The target was a DUF559 domain-containing protein from a Cloacimonadota bacterium, possibly just one domain of it.

Target sequence: MKYEKVSILSITKICRELRKNSTPSEKVFWEKVRAHRFMGLKFKRQEPIIFEYDNSKHFFVADFLCLNNKLIIEVDGKIHDYQKNHDKIRDNILTTLGYEVIRIKNEEVLNDVNLVMIKLKKKIDEMGKPCLSPTLSMERE

The site spanned helices and strands, mixing hydrophobic side chains with charged and polar ones. The binder was a 113-residue nanobody, numbered sequentially rather than by an antibody scheme.

Starting binder: QVQLQESGGGLVQAGGSLRLSCAASGNIYAFLSVGWYRQAPGKEREFVAAIEYFGLTDYADSVKGRFTISRDNAKNTVYLQMNSLKPEDTAVYYCASYKGRYWGQGTQVTVSS

Here is the predicted structure of the unmutated complex.
């Protein structure tokens, strides 16, 4: 535990630097989801997901996170094609924590972001009505 | 600007060991997820091992049990301990940082029979 406070400060600094140094595809995607522009959902970028693993604190940095429905969107470059086993372990941990992970290729975003957003909306609709209280919604019949 | 520098490569007999280092300078991006990749002549670059900032590791099946990746966050350095080396491990080894934004120039590892 002696490194917990230092680790938290390091995580914050890391995420701020990532936001300053967004890739072109990350910038294109961000413009489509910021300020509730996409389905009225609130997205954050380069957001830390902090969790415990084997009695230690760990973190991943989500490219984009929608807290409303615990949705993580990863915009991946070619290096992730080489890291498929690592990506599976990461995604399994995130799924265990209750997140849905959607991976999108850089070239898809750069070539046709509108098509990406159409496909993403379809996937989100298939997930159902996340985040708000379903009990309140059902009571309004 | 981020610079990644590999070191520790060389010539070693089969069954031997080498320890590669990847030192990062500049931007702390090099600390988040760091991986080792290798490329033999005439082959595509392939994954060897990766380590997250907090120590979660992954390995290619071909190196599990023989290679160990580790990190020293105070020194901005990631290590690859390579034991029980085989001639098929001969390659140029590269380290790469978060999302492949930064790559080292590579270090040659040659394993002779």
């Amino acid at each position: 535990m002696k490194y917990e406070k230092v680790s938290i400060l390091s995580i914050t600094k890391i995420c701020r630097e990532l936001r300053k140094n967004s890739t072109p595809s990350e910038k294109v995607f961000w413009e489509k989801v910021r300020a509730h522009r996409f389905m009225g959902l609130k997205f954050k970028r380069q957001e830390p997901i902090i969790f415990e693993y084997d009695n230690s604190k760990h973190f991943f940095v989500a490219d984009f996170l929608c807290l409303n429905n615990k949705l993580i969107i990863e915009v991946d470059g070619k290096i992730h094609d080489y890291q498929k086993n690592h990506d599976k372990i990461r995604d399994n941990i995130l799924t265990t924590l209750g997140y849905e992970v959607i991976r999108i290729k850089n070239e898809e975003v750069l070539n046709d972001v509108n098509l990406v957003m159409i496909k993403l909306k379809k996937k989100i609709d298939e997930m159902g009505k996340p985040c708000l209280s379903p009990t309140l919604s059902m009571e309004r019949e | 600007q981020v610079q990644l520098q590999e070191s520790g490569g060389g010539l070693v007999q089969a069954g031997g060991s080498l320890r590669l280092s990847c030192a990062a300078s500049g931007n702390i991006y090099a600390f988040l997820s760091v991986g080792w990749y290798r490329q033999a002549p005439g082959k595509e670059r392939e994954f060897v091992a990766a380590i997250e900032y907090f120590g979660l590791t992954d390995y290619a099946d071909s190196v599990k049990g023989r290679f160990t990746i580790s990190r020293d966050n105070a020194k901005n350095t990631v290590y690859l301990q390579m034991n029980s080396l085989k001639p098929e491990d001969t390659a140029v080894y590269y380290c790469a940082s978060y999302k492949g934004r930064y790559w080292g120039q590579g270090t040659q590892v040659t394993v002779s029979s």

Every structure and binding outcome here was computed, and none was measured. Each trial altered the template, meaning the best design so far.

## Trial 1: position 33

The form with S to V at CDR1 position 33 was predicted to grip the target far less tightly. Serine had grazed the target's Q83 and H86, and the variant could not be placed reliably. A branched, nonpolar side chain may have suited those polar neighbours poorly.

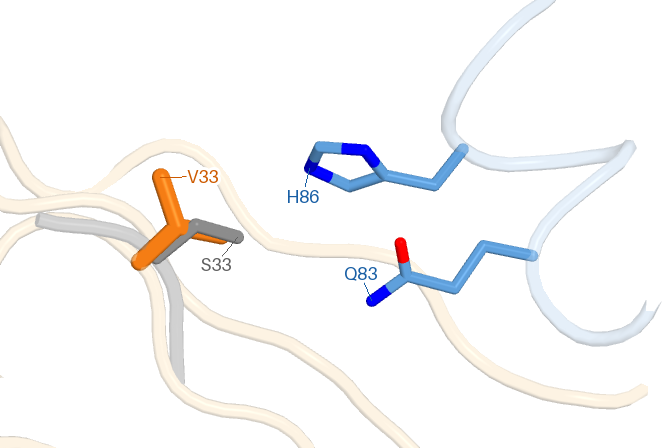
S to V at position 33 near the target's Q83 and H86, with the old side chain gray, the new orange and target residues blue. These views use one predicted model apiece and draw its polar contacts as dashes; the discussion ignores those that don't recur across predictions.

## Trial 2: positions 32 and 56

With L to R at position 32 and L to I at 56, affinity declined in silico. CDR1's L32 had rested against the target's I14, L18 and F59, and CDR2's L56 against the target's Y53. No dependable pose emerged. Charge in a greasy patch was a plausible cost, but neither change was tested alone.

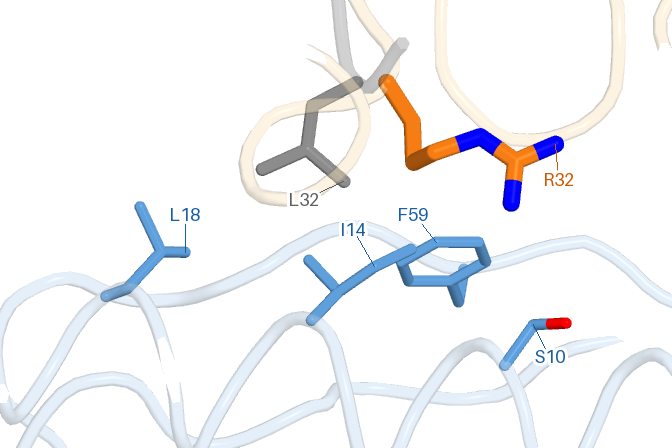
L to R at position 32 near the target's I14, L18 and F59.

## Trial 3: positions 29 and 100

With Y to F at position 29 and G to T at 100, the binder was expected to bind much as before, so the template stayed. In a shifted pose, CDR1's F29 kept tyrosine's contacts with the target's E17 and L18 and added N21, suggesting the hydroxyl was dispensable. CDR3's T100 lost glycine's faint contact with the target's I79.

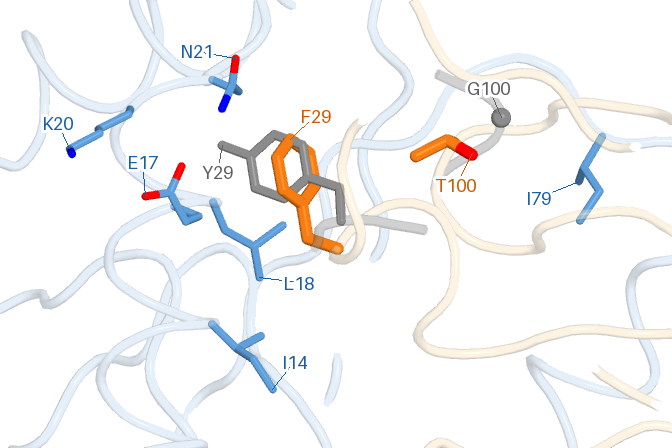
Y to F at position 29 and G to T at 100, with the target's E17, L18, N21 and I79.

## Trial 4: position 52

Changing E to D at CDR2 position 52 loosened the predicted hold. Glutamate had lain against the target's F60 and H86, hydrogen-bonding to the histidine. The variant's placement was uncertain. Aspartate kept the charge but was one carbon shorter, so reach probably mattered.

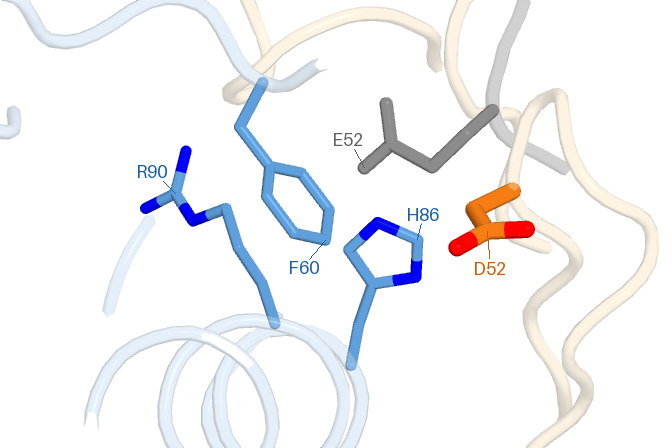
E to D at position 52 near the target's F60, H86 and R90.

## Trial 5: position 99

What K to F at CDR3 position 99 produced was much weaker predicted binding. Lysine had formed a salt bridge with the target's D63, and the variant found no convincing pose. An uncharged ring could not replace that pairing, which likely explained the loss.

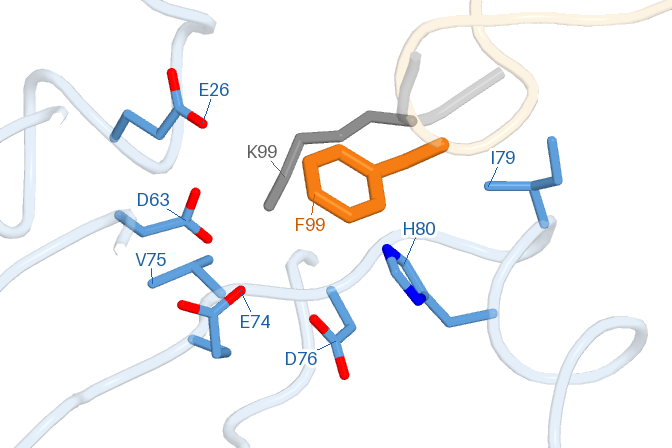
K to F at position 99 near the target's D63, E74 and D76.

## Trial 6: position 54

The variant with F to L at CDR2 position 54 looked like a better binder in the model and became the template. Phenylalanine had touched the target's H58, F59 and F60, whereas leucine kept only F59. The binder's L56 gained the target's H58, while its E52 and D58 lost hydrogen bonds to the target's H86. Perhaps the smaller hydrophobe fitted more easily, though the contacts did not explain the gain.

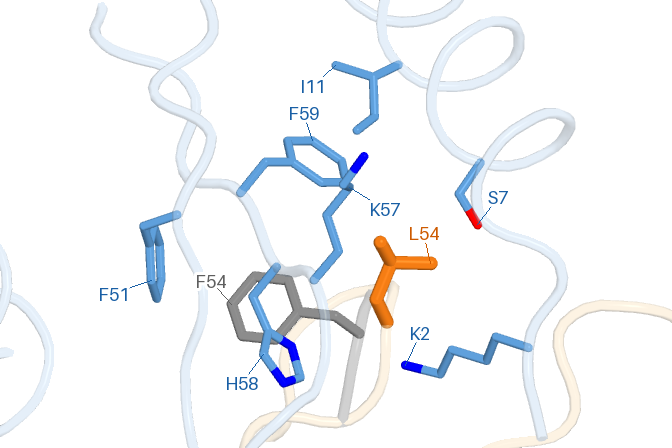
F to L at position 54 near the target's H58 and F59.

## Trial 7: position 56

The form with L to D at position 56 was predicted to grip far less tightly. Leucine had nestled among the target's Y53, H58 and F60, and the aspartate variant had no trustworthy placement. Burying a carboxylate among those rings would probably have cost it water without adequate compensation.

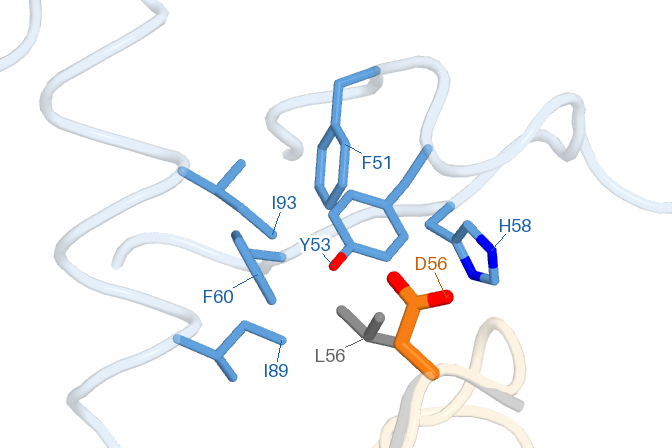
L to D at position 56 near the target's F51, Y53, H58 and F60.

## Trial 8: positions 56 and 99

With L to E at position 56 and K to Y at 99, computed affinity fell sharply. The template's L56 lay among target rings, and its K99 paired with the target's D63, E74 and D76 and bonded to the V75 backbone. The variant did not dock reliably. Both changes echoed earlier losses, so either could have been responsible.

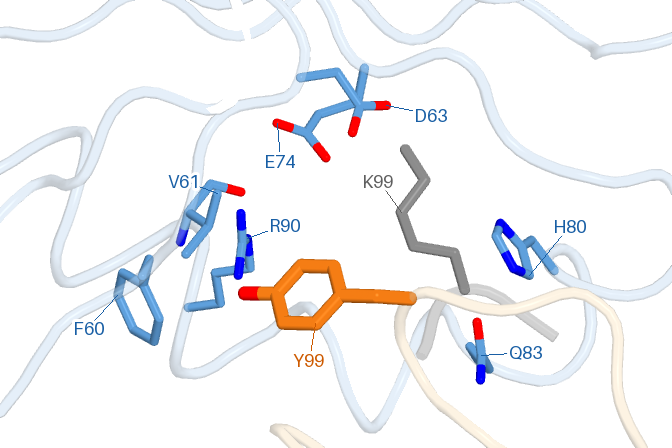
K to Y at position 99 near the target's D63 and E74.

## Trial 9: positions 32 and 56

With L to F at position 32 and L to M at 56, the binder was expected to bind far less avidly. F32 met the target's I14, L18 and F59, where leucine had only brushed I14, L18 and V61. But the pose shifted: M56 left the target's rings for I89, and the binder's E52 and L54 lost the target's F60 and F59, respectively. Closer CDR1 packing apparently did not offset CDR2's displacement.

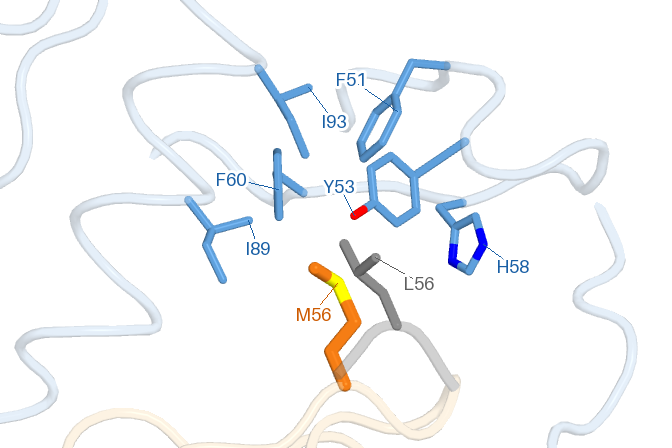
L to M at position 56 near the target's Y53, H58, F60 and I89.

## Trial 10: position 54

Changing L to T at position 54 made the modelled hold much looser. Leucine had leaned on the target's F59, and the threonine variant's position was unresolved. With phenylalanine workable and leucine preferred, threonine was probably too short or too polar.

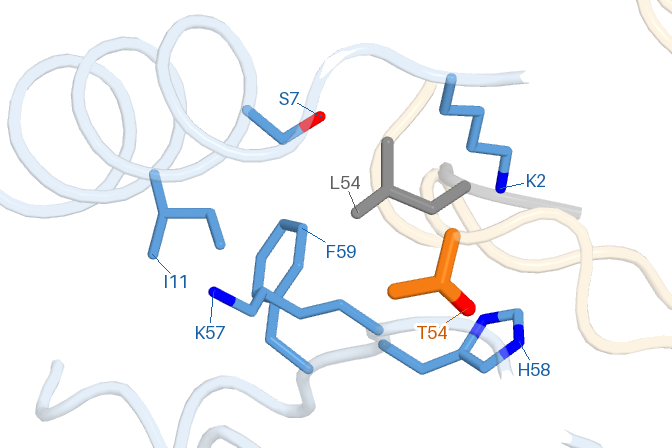
L to T at position 54 near the target's H58 and F59.

## Trial 11: position 29

What Y to S at position 29 produced was tighter predicted binding, and the change was carried forward. Both side chains only skimmed the target's L18. Elsewhere, the binder's Y98 gained contact with the target's R90 and a hydrogen bond to R103. Removing an underused ring may have helped CDR3 settle.

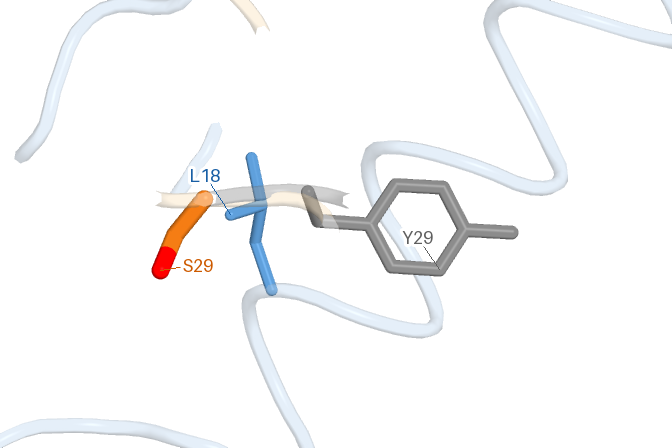
Y to S at position 29 beside the target's L18.

## Trial 12: positions 30 and 101

The variant with A to R at position 30 and R to E at 101 looked like a better binder computationally and became the template. In CDR1, alanine had made no lasting contact, but R30 lay against the target's L18, bonded to the N21 backbone and formed a salt bridge with E26. In CDR3, R101 had grazed the target's T23, whereas E101 met G77, K78 and I79, hydrogen-bonding to the backbone of the latter two. The pose shifted too, and the credit could not be divided.

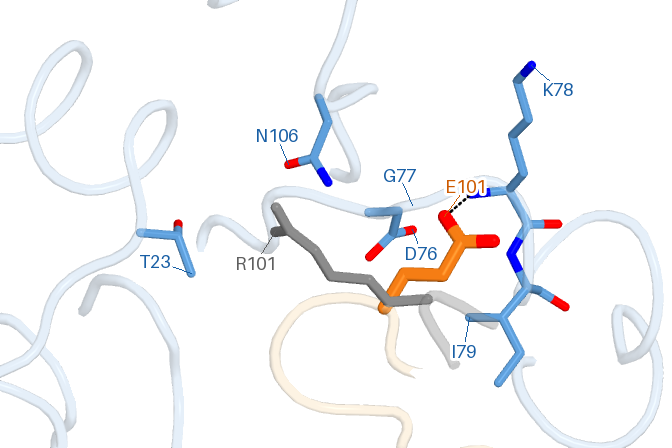
R to E at position 101 near the target's T23, G77, K78 and I79.

## Trial 13: positions 33 and 97

The form with S to I at position 33 and S to N at 97 was predicted to grip far less tightly. I33 brushed the target's R90, as serine had, and also F60. CDR3 position 97 still only grazed the target's I79. The binder's A50, Y53 and A96 lost the target's H86, I14 and I79, respectively, though other contacts formed. Branching at 33 was again suspect, but was not isolated.

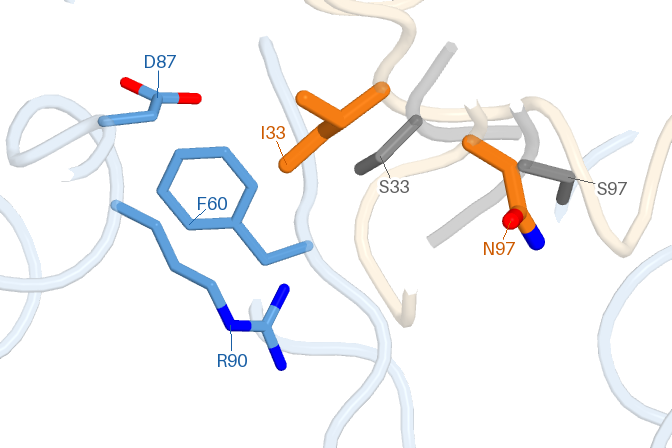
S to I at position 33 and S to N at 97, with the target's F60, D87 and R90.

## Trial 14: positions 98 and 101

With Y to F at position 98 and E to R at 101, affinity dropped steeply in silico. The template's Y98 had rested against the target's Q83 and R90, and its E101 had bonded to the target's K78 and I79 backbone. No credible pose remained. Arginine could not accept those hydrogen bonds, though losing tyrosine's hydroxyl may also have mattered.

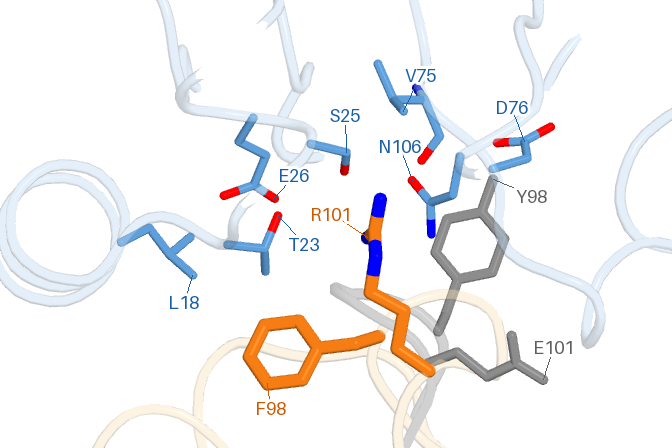
E to R at position 101 and Y to F at 98, with the target's T23, E26 and D76.

## Trial 15: position 27

With N to S at CDR1 position 27, the binder was expected to bind less avidly. Asparagine had just reached the target's N21, while serine made no lasting contact. The binder's Y98 gained a hydrogen bond to the target's R90 but lost Q83, and its E101 lost packing against the target's I79. The cost may have been indirect.

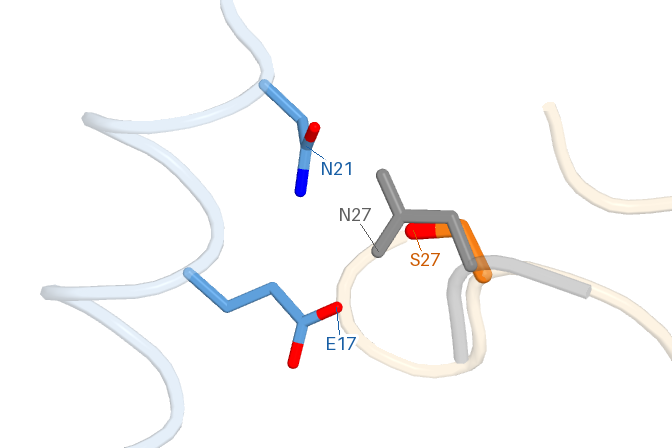
N to S at position 27 near the target's E17 and N21.

## Trial 16: positions 50 and 102

Changing A to V at position 50 and Y to S at 102 tightened the predicted hold, and both were kept. CDR2's V50 sat against the target's H86, as alanine had, perhaps filling the space better. CDR3 position 102 traded a light touch on the target's T23 for one on I79. The binder's S33 and Y98 gained hydrogen bonds to the target's H86 and E74, respectively, while some packing elsewhere was lost. Either change could have helped.

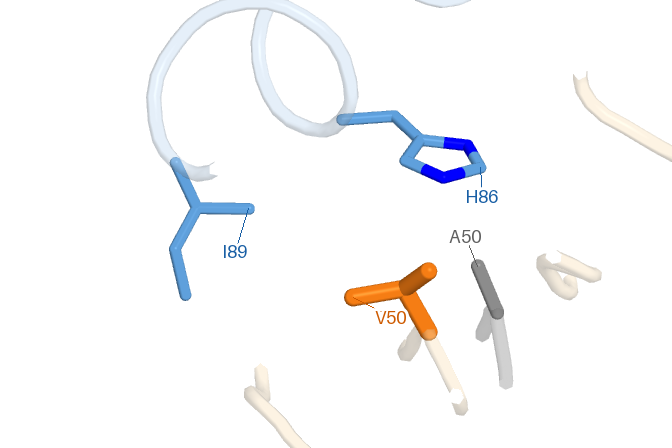
A to V at position 50 near the target's H86 and I89.

## Trial 17: positions 52 and 55

What E to K at position 52 and G to L at 55 produced was much weaker predicted binding. K52 lost glutamate's contact with the target's F60. CDR2's L55 reached the target's V6, where glycine had skimmed Y3 and H58. The pose moved, and the binder's R30 lost the target's L18 and E26. Charge reversal or added bulk may have dislodged it.

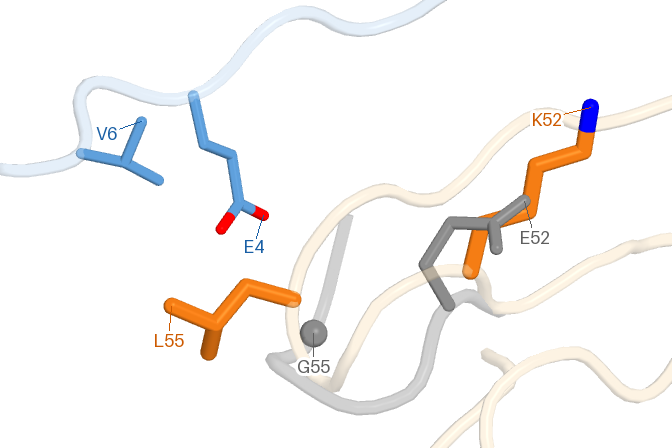
G to L at position 55 and E to K at 52, with the target's E4 and V6.

## Trial 18: positions 27 and 98

The variant with N to Y at position 27 and Y to F at 98 looked like a far worse binder in the model. Y27 went beyond asparagine's faint contact, meeting the target's E17 and N21 and bonding to the E17 and L18 backbone. However, Y98 had hydrogen-bonded to the target's E74, H80, R90 and R103, whereas F98 merely rested against Q83 and H86. The missing hydroxyl was the likelier cause, though it was never tested alone.

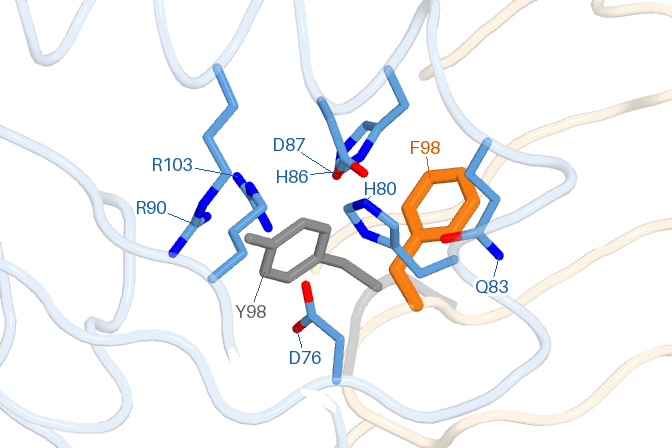
Y to F at position 98 near the target's H80, Q83, H86, R90 and R103.

## The resulting design

The best design came from trial 16 and carried S29, R30, V50, L54, E101 and S102. It was predicted to bind far better than the start, with a confidently modelled interface.

Final binder: QVQLQESGGGLVQAGGSLRLSCAASGNISRFLSVGWYRQAPGKEREFVAVIEYLGLTDYADSVKGRFTISRDNAKNTVYLQMNSLKPEDTAVYYCASYKGESWGQGTQVTVSS

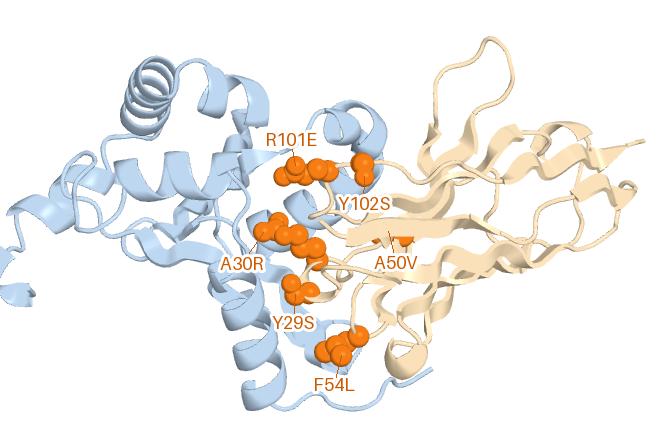
The final complex, with the target pale blue, the binder pale orange and changed side chains as orange spheres.

The predictions favored hydrophobic contact on one side of the site and specific polar pairings on the other. Leucines at binder positions 32, 54 and 56 covered the target's I14, F59 and F51/Y53/H58, respectively, while E52 lay against the target's F60. In the binder's CDR3, K99 supplied positive charge for the target's D63, and Y98 offered hydrogen bonds to the target's E74, R90 and R103. The binder's R30 paired with the target's E26, and its S33 and V50 met the target's H86. Serine was preferred at 29 and asparagine at 27, while E101 and S102 were supported only as parts of paired changes.

The predictions argued against acid at 56, rings at 99, threonine at 54, branching at 33 and a shorter side chain at 52. On less direct evidence, they also disfavored positive charge at 32 or 52 and removing the hydroxyl at 98.